# Fitting a nanobody to a bacterial DUF5615 protein

An arginine on one helix of the target, a bacterial DUF5615 domain-containing protein, presents a positive charge at the end of a long, flexible side chain. It shares the site with a tyrosine, a phenylalanine and several other charged residues. All structures and outcomes described here are computed predictions, and none has been checked by experiment.

Target sequence: MKILIDMNLSPDWVKVFEKYDIEAVHWCNIGSPCEKDTVIMEWARDNKYIVFTHDLDFGSLLAATGMETPSVIQVRTQNILPTSIENLVIFALRQFASELDSGALVTVDKAQSRVRILPIRRD

Starting nanobody: QVQLQESGGGLVQAGGSLRLSCAVSGIASSRLVMYWYRQAPGKQRELVAIINSQDDKLYADSAKGRFTISRDNTKNTVYLQMDNLKPEDTAVYYCNALRRGREYWGQGTQVTVSS

Here is the predicted structure of the unmutated complex.
């Protein structure tokens, strides 16, 4: 499992994931800080990364395009510091590992995590 | 070869305690991220507890306050201490390890909690 961390989340997440033997890279080491979400998603798909983000736009892009990959894990909490939500994120990654490997949108908040299998149905 | 062997399961009355052991061979357990899963009949396998390479511990909501994961490096063994057991805790318990993209499973140990 390989994680691409979006610009809206701290680079400190790389060290957090290392504690769980999870490979991760932050977008700041890959491309432009101002890059379009579509380019970030294409890169993640082509390199087989799961996108880790606080941004709702990745879920919307998956729904609009009907793409089967990349998988996205999306945090919906107000506090996104690693020290505050490490438990929630790691548990969601491990609980839904099979779905994330095959193509899924996982949404994480304080009350519960939800999974939607890709492709997301279009209207 | 990395191998995991669970033990310590059995029959216990509600409110009782058990300690599960996962003996690790072929590698120091401190190099592994270790997981406890459980699977009740007719249900999906669920993650119960995690101990990472720095001994940070994470728990499922169903386990918080009742279960404790720990590691003993001198015995190369990971434990799950289960207190205040309930009939809902009845399941086969599996230890699982992750290292460098490889996943290792034990064969499981049965825990049965009678009312």
């Amino acid at each position: 499992m390989k994680i691409l961390i979006d610009m809206n989340l701290s680079p400190d997440w790389v060290k957090v994931f290392e504690k769980y033997d999870i490979e991760a890279v932050h977008w700041c080491n890959i491309g432009s800080p101002c890059e379009k979400d579509t380019v970030i998603m294409e890169w993640a798909r082509d390199n087989k990364y799961i996108v880790f983000t606080h941004d709702l736009d990745f879920g919307s892009l998956l729904a609009a395009t009907g793409m089967e990959t990349p998988s996205v894990i999306q945090v919906r909490t107000q506090n996104i510091l690693p020290t505050s939500i490490e438990n929630l994120v790691i548990f969601a990654l491990r609980q839904f590992a099979s779905e994330l490997d095959s193509g899924a949108l996982v949404t994480v908040d304080k009350a519960q995590s939800r999974v939607r299998i890709l492709p997301i149905r279009r209207d | 070869q990395v191998q995991l062997q669970e033990s310590g399961g059995g029959l216990v009355q509600a409110g009782g305690s058990l300690r599960l052991s996962c003996a690790v061979s072929g590698i120091a357990s401190s190099r592994l991220v270790m997981y406890w899963y459980r699977q009740a009949p007719g249900k999906q396998r669920e993650l119960v507890a995690i101990i990472n390479s720095q001994d940070d511990k994470l728990y499922a909501d169903s386990a918080k306050g009742r279960f404790t994961i720990s590691r003993d490096n001198t015995k190369n063994t990971v434990y799950l201490q289960m207190d205040n057991l309930k009939p809902e805790d009845t399941a086969v318990y599996y230890c699982n390890a992750l290292r460098r993209g490889r996943e290792y499973w034990g064969q499981g140990t049965q825990v049965t909690v009678s009312s």

Numbering runs sequentially along each chain and follows no antibody scheme. Initially, the binder's CDR2 loop lies against target Lys19, Tyr20 and Phe91, while binder Tyr35, Leu47 and Glu103 meet target Arg94. Each step modifies the reference, meaning the best design so far.

## Step 1. Tyr59→Ile and Leu98→Val

Tyr59→Ile in CDR2 and Leu98→Val in CDR3 leave the ranking about the same, so the starting design remains the reference. Old and new side chains alike only graze the target, near its Phe91 and Arg94 respectively. New hydrogen bonds from binder Tyr37 and Asn96 to that arginine bring no net gain.

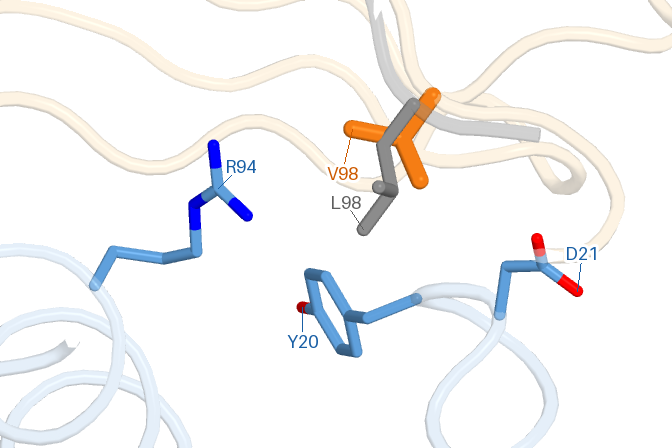
Leu98→Val beside target Tyr20, Asp21 and Arg94, with the old side chain gray, the new one orange and target residues blue. Throughout, dashed lines are the polar contacts of just the one model drawn; only those that persist from model to model count as bonds in the text.

## Step 2. Asn52→Ser

Asn52→Ser in CDR2 is predicted to impair binding and is discarded. Serine still rests against target Lys19 and Tyr20 but lacks asparagine's hydrogen bond to the tyrosine. Binder Ser53 also loses its backbone pairing with target Lys19, suggesting that asparagine helps position this version of the loop.

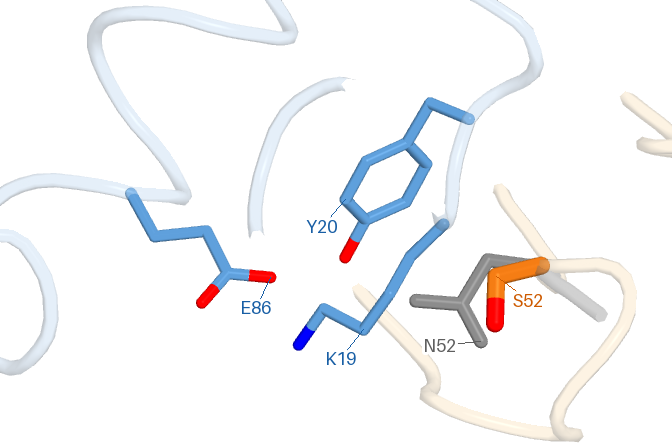
Asn52→Ser with target Lys19, Tyr20 and Glu86.

## Step 3. Tyr35→Trp and Gly101→Lys

With Tyr35→Trp in CDR1 and Gly101→Lys in CDR3, the design ranks far lower and is dropped. In the reference, the tyrosine lies against target Arg94 and the glycine brushes target Asp21. The variant cannot be placed reliably on the target, so its contacts offer no explanation.

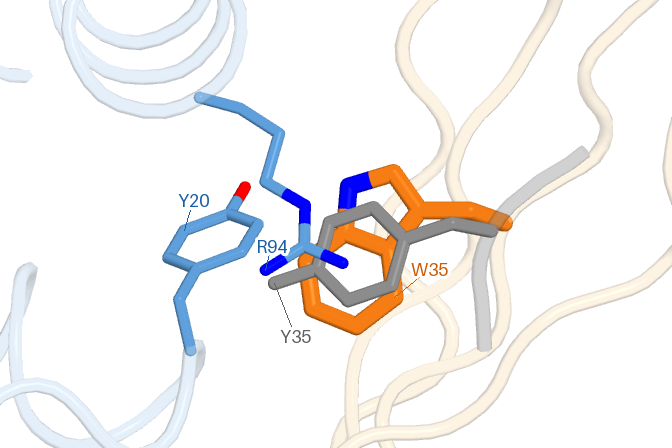
Tyr35→Trp near target Tyr20 and Arg94.

## Step 4. Ser53→Arg

Ser53→Arg in CDR2 makes little difference to predicted binding and is not retained. Arginine preserves the backbone pairing with target Lys19, trades serine's other hydrogen bond there for one to the backbone of target Glu18, and forms a salt bridge with target Asp21. The cost of ordering and desolvating a long side chain may offset that attraction.

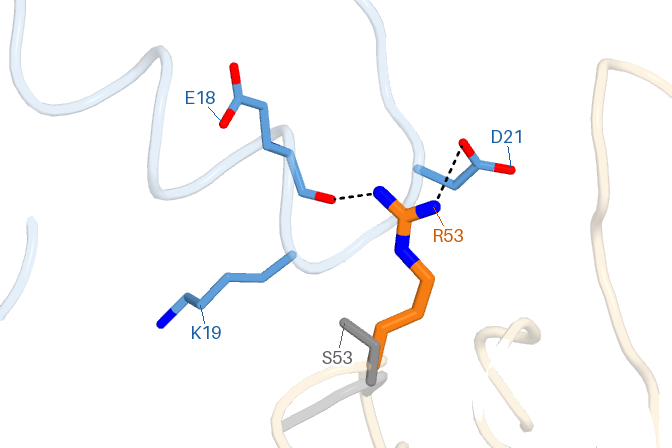
Ser53→Arg with target Glu18, Lys19 and Asp21.

## Step 5. Arg100→Ala

After Arg100→Ala in CDR3, the ranking is essentially level and the reference stands. This position bonds to target Asp21 through its backbone, which alanine can do equally well. The long side chain therefore appears dispensable.

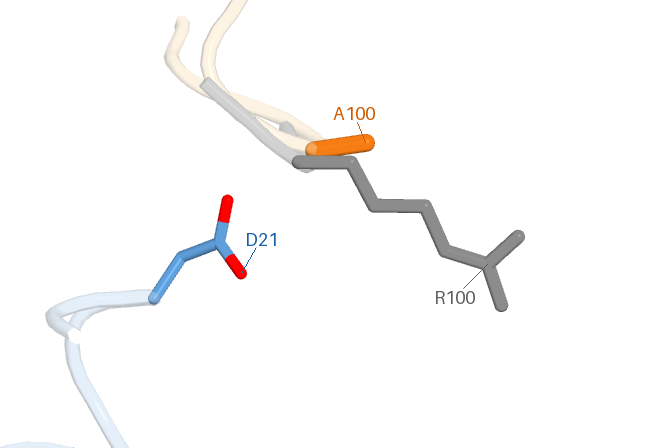
Arg100→Ala beside target Asp21.

## Step 6. Ser53→Lys and Leu98→Tyr

Together, Ser53→Lys and Leu98→Tyr are predicted to improve binding, and both enter the reference. Lysine keeps the backbone pairing with target Lys19, bonds to the backbone of target Glu18 and forms a salt bridge with target Asp21. Tyrosine settles against the same aspartate, which leucine scarcely reaches.

Arginine makes the same contacts as lysine without benefit in step 4. This hints at a contribution from the tyrosine, although neither substitution is tested alone.

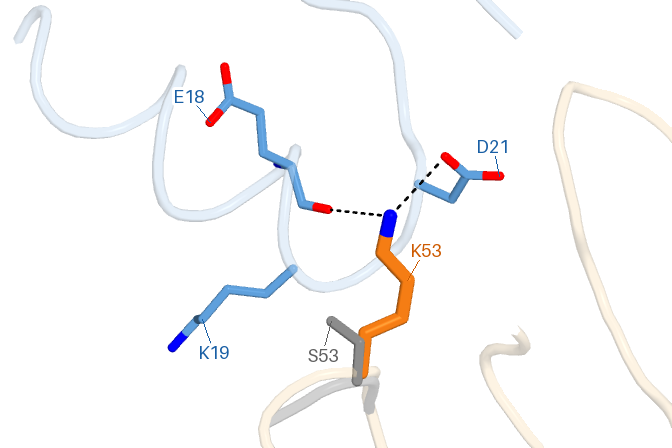
Ser53→Lys with target Glu18, Lys19 and Asp21.

## Step 7. Glu103→Asp

With Glu103→Asp in CDR3, the modelled interface improves, giving a new reference. Aspartate is one methylene shorter but retains the salt bridge to target Arg94. That arginine now lies against binder Tyr98 and no longer against binder Leu47, and the tyrosine gains a hydrogen bond to the backbone of target Met1. Since charge is unchanged, the benefit probably comes from geometry.

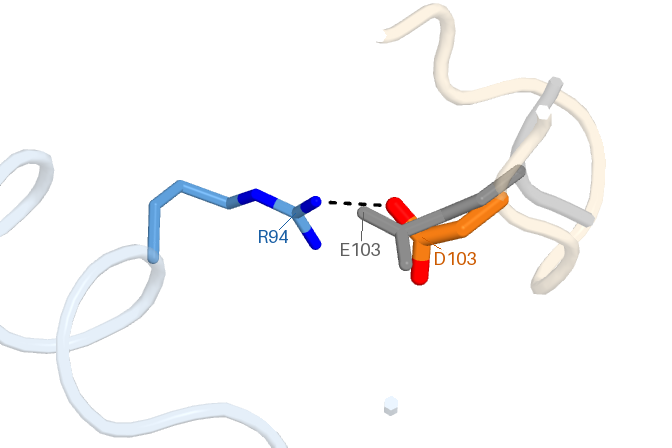
Glu103→Asp beside target Arg94.

## Step 8. Gln54→His and Tyr98→Thr

The combination of Gln54→His and Tyr98→Thr is inferior by the score and is set aside. In CDR2, histidine contacts target Lys19 as glutamine does. The small threonine, however, gives up tyrosine's hydrogen bond to target Met1 and its packing against target Asp21 and Arg94, making it the likelier cause.

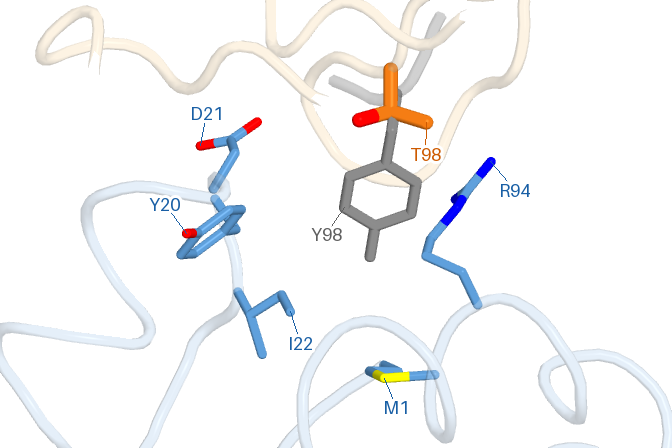
Tyr98→Thr with target Met1, Tyr20, Asp21, Ile22 and Arg94.

## Step 9. Val33→Ala and Leu58→Phe

A design carrying Val33→Ala in CDR1 and Leu58→Phe in CDR2 ranks higher and becomes the reference. Alanine maintains contact with target Tyr20. Phenylalanine keeps leucine's contacts with target Asn87 and Phe91, leaves target Tyr20 and Ile90, and reaches target Glu86.

Binder Asn52 gains a hydrogen bond to that glutamate, while binder Lys53 and Tyr98 add packing against target Lys19 and Ile22 respectively. The loops may be seating more closely, but the credit cannot be divided between the substitutions.

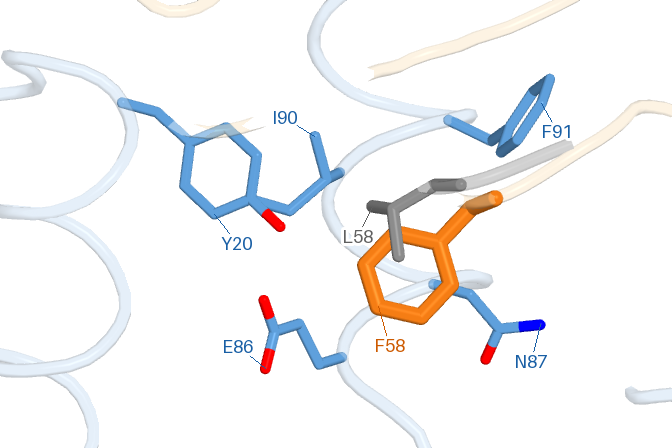
Leu58→Phe with target Tyr20, Glu86, Asn87, Ile90 and Phe91.

## Step 10. Phe58→Met and Tyr98→Asn

Given Phe58→Met and Tyr98→Asn, the nanobody is predicted to bind worse, and neither is kept. Methionine covers the same target residues as phenylalanine and adds target Tyr20. Asparagine loses the bond to target Met1 and only skims target Asp21 and Arg94, which plausibly explains the decline. Binder Asn52 also loses its bond to target Glu86.

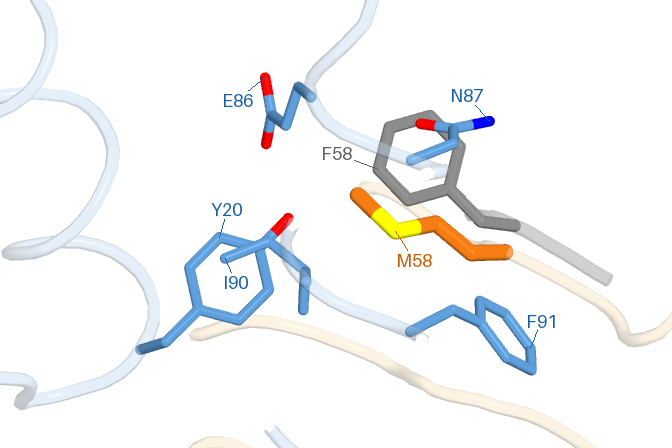
Phe58→Met with target Tyr20, Glu86, Asn87, Ile90 and Phe91.

## Step 11. Tyr35→Phe and Asn52→Leu

With Tyr35→Phe and Asn52→Leu, the modelled interface deteriorates sharply, so the reference stands. Phenylalanine still meets target Arg94, but leucine cannot reproduce asparagine's hydrogen bonds to target Tyr20 and Glu86. Binder Lys53 loses its bonds to the target backbone, and binder Ala33 parts from target Tyr20. Leucine may be displacing CDR2, though the missing tyrosine hydroxyl could also matter.

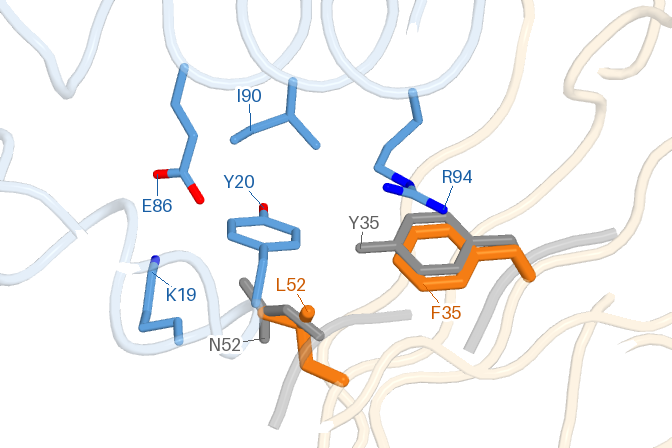
Asn52→Leu and Tyr35→Phe with target Lys19, Tyr20, Glu86, Ile90 and Arg94.

## Step 12. Asn96→Arg and Tyr98→Arg

Asn96→Arg and Tyr98→Arg are predicted to impair binding severely and are discarded. Where CDR3 offered target Arg94 a hydrogen bond and an aromatic ring, it now places positive charges. The salt bridge from binder Asp103 disappears too, consistent with repulsion disturbing this part of the site.

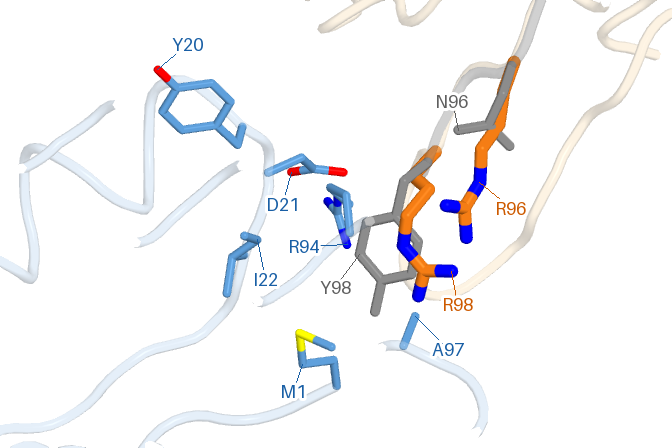
Tyr98→Arg and Asn96→Arg with target residues including Met1, Asp21, Ile22 and Arg94.

## Step 13. Tyr98→Asn and Asp103→Leu

The variant with Tyr98→Asn and Asp103→Leu ranks lower and is not carried forward. Asparagine finds a hydrogen bond to the backbone of target Asp21 but surrenders tyrosine's broad contacts. Uncharged leucine cannot form the salt bridge to target Arg94. Either loss could contribute.

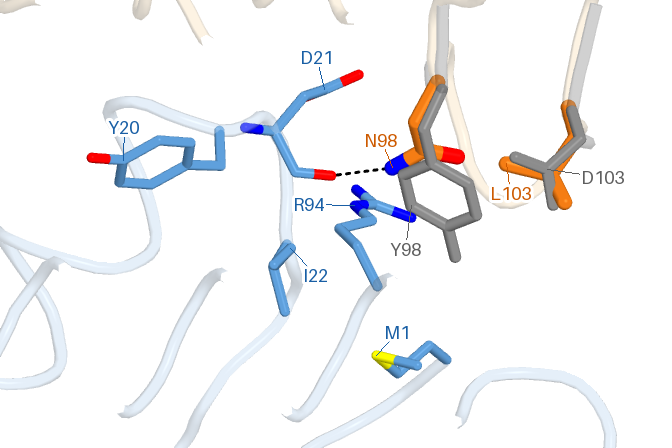
Tyr98→Asn and Asp103→Leu with target Met1, Tyr20, Asp21, Ile22 and Arg94.

## Step 14. Asp56→Asn

Asp56→Asn in CDR2 is comparable by the score, and the reference is unchanged. The salt bridge to target Lys19 becomes a hydrogen bond, while a negative charge near target Glu86 is removed. Lost attraction and relieved repulsion may roughly cancel.

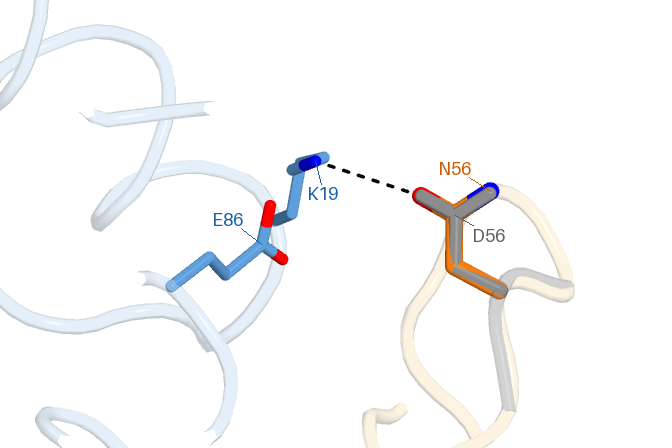
Asp56→Asn with target Lys19 and Glu86.

## Step 15. Tyr35→Arg and Asn96→Asp

Combining Tyr35→Arg with Asn96→Asp gives a design predicted to bind far worse, which is dropped. The new arginine puts a like charge against target Arg94, and aspartate, despite its complementary charge, fails to keep asparagine's hydrogen bond there. Binder Tyr37, Leu47 and Ala60 lose contacts with target Arg94, Gln95 and Phe91 respectively, suggesting that the disturbance spreads to the framework.

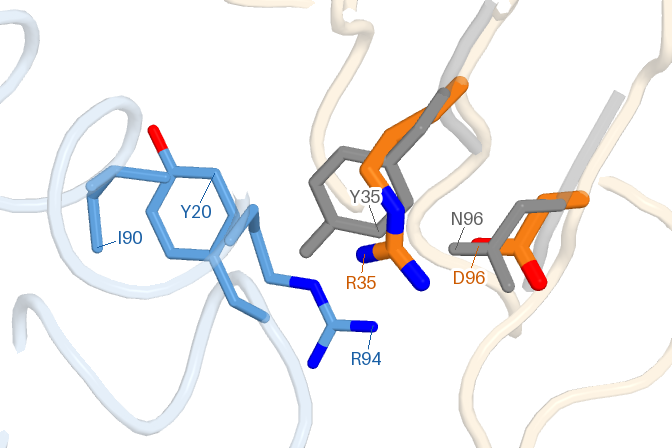
Tyr35→Arg and Asn96→Asp with target Tyr20, Ile90 and Arg94.

## Step 16. Asn52→Ser

On the current reference, Asn52→Ser ranks about the same and is not adopted. Serine stays against target Tyr20 but lacks the hydrogen bonds to it and to target Glu86. Unlike in step 2, the backbone pairing between binder position 53 and target Lys19 survives. That pairing may matter more than asparagine's own bonds, which would also fit step 11.

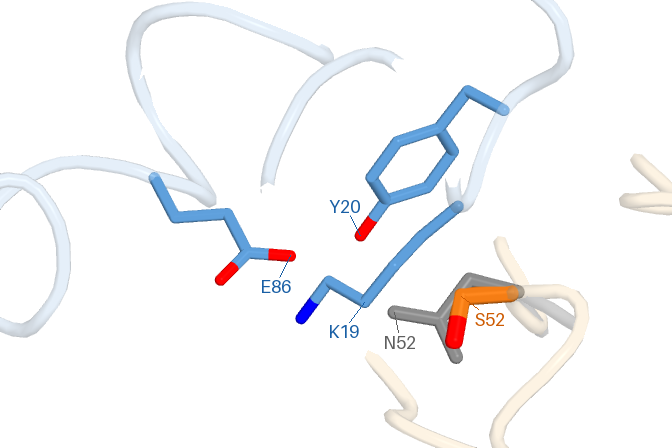
Asn52→Ser beside target Lys19, Tyr20 and Glu86.

## Step 17. Ala33→Val and Lys53→Thr

Ala33→Val with Lys53→Thr is inferior by the score, leaving the reference in place. Valine still meets target Tyr20, but threonine loses the bonds to the backbone of target Glu18 and Lys19 and the contact with target Asp21. Binder Asn52 and Gln54 also cease to pack against target Lys19. A β-branched residue may suit this loop poorly, although valine's effect is not isolated.

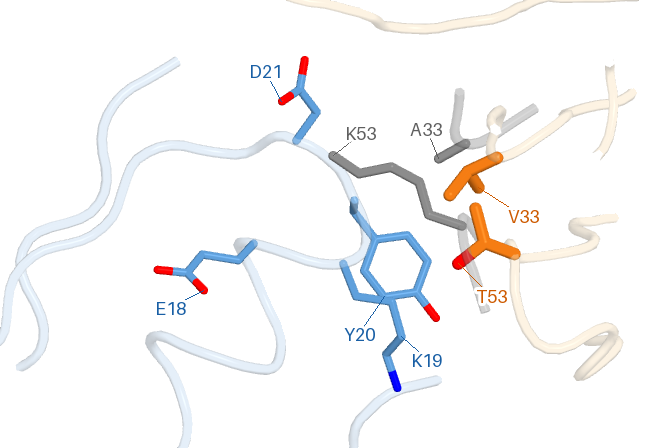
Lys53→Thr and Ala33→Val with target Glu18, Lys19, Tyr20 and Asp21.

## Step 18. Phe58→Tyr

Phe58→Tyr leaves predicted binding much as it is, so phenylalanine stays. The ring keeps its contacts with target Glu86, Asn87 and Phe91, and the hydroxyl bonds to the glutamate. That bond may merely replace one with water.

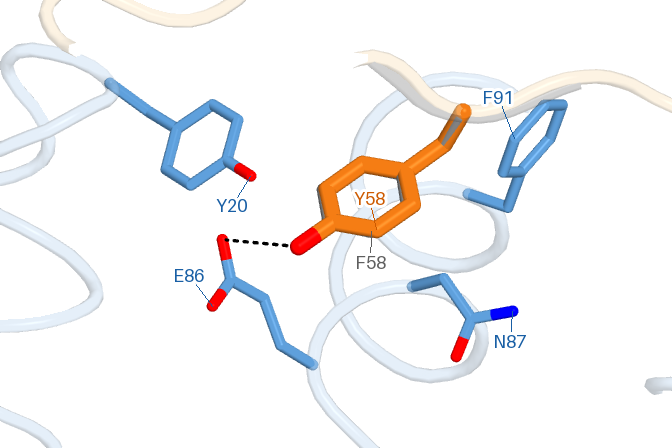
Phe58→Tyr with target Tyr20, Glu86, Asn87 and Phe91.

## Step 19. Phe58→Leu and Tyr98→Leu

The reversions Phe58→Leu and Tyr98→Leu rank about level with the reference, which is retained. Binder Leu58 returns to target Tyr20 and Ile90. Binder Leu98 lacks the bond to target Met1 but now packs against target Asp21 and Arg94, which it only grazes in the starting design.

Binder Ala33 and Tyr35 gain hydrogen bonds to the target as binder Asn52 and Arg100 lose them. This rearrangement may compensate, and neither aromatic ring appears essential in this background.

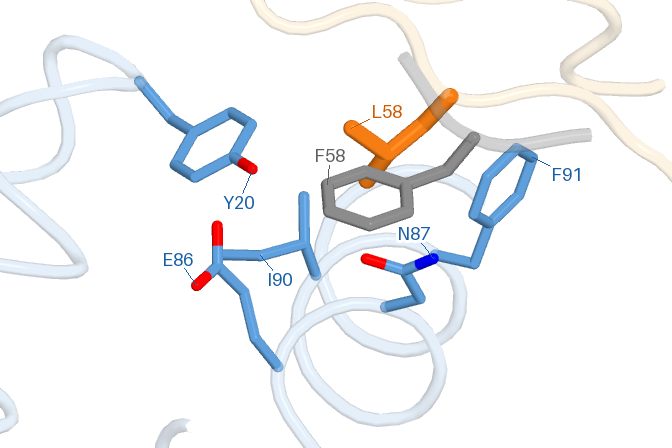
Phe58→Leu with target Tyr20, Glu86, Asn87, Ile90 and Phe91.

## The resulting design

The best design is the reference established in step 9. It carries Val33→Ala, Ser53→Lys, Leu58→Phe, Leu98→Tyr and Glu103→Asp, ranks far higher than the start and has a confidently predicted interface.

Final sequence: QVQLQESGGGLVQAGGSLRLSCAVSGIASSRLAMYWYRQAPGKQRELVAIINKQDDKFYADSAKGRFTISRDNTKNTVYLQMDNLKPEDTAVYYCNAYRRGRDYWGQGTQVTVSS

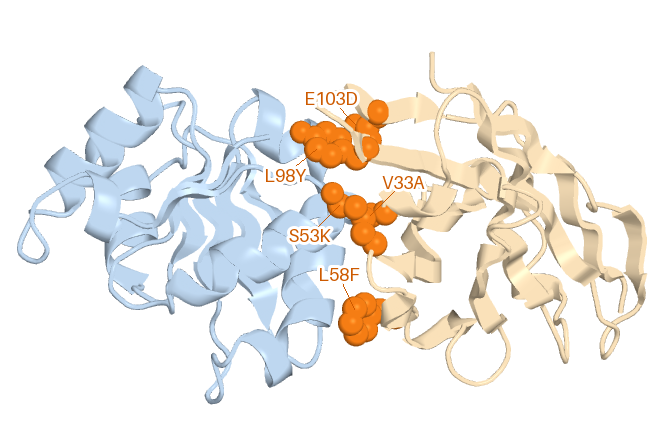
The final complex, with the target pale blue, the binder pale orange and side chains that differ from the start as orange spheres.

## What this target wants from a binder

Around target Arg94, the predictions favor tyrosine at binder position 35, asparagine at 96 and an acid at 103, preferably aspartate. Binder position 98 suits a large uncharged residue, tyrosine or leucine, that can span target Asp21 and Arg94.

Along target Glu18 to Asp21, they favor a CDR2 that keeps its backbone pairing, with lysine at 53 and a small polar residue at 52, where asparagine is the more dependable choice. Alanine suffices at binder position 33. Target Phe91 is covered by the hydrophobic binder residues Leu47, Ile50 and Ala60, together with phenylalanine, tyrosine or leucine at 58.

The predictions, largely from paired substitutions, disfavor positive charges beside target Arg94 and designs that replace binder Tyr35. They also argue against short polar residues at binder position 98, leucine at 52 or 103, and threonine at 53.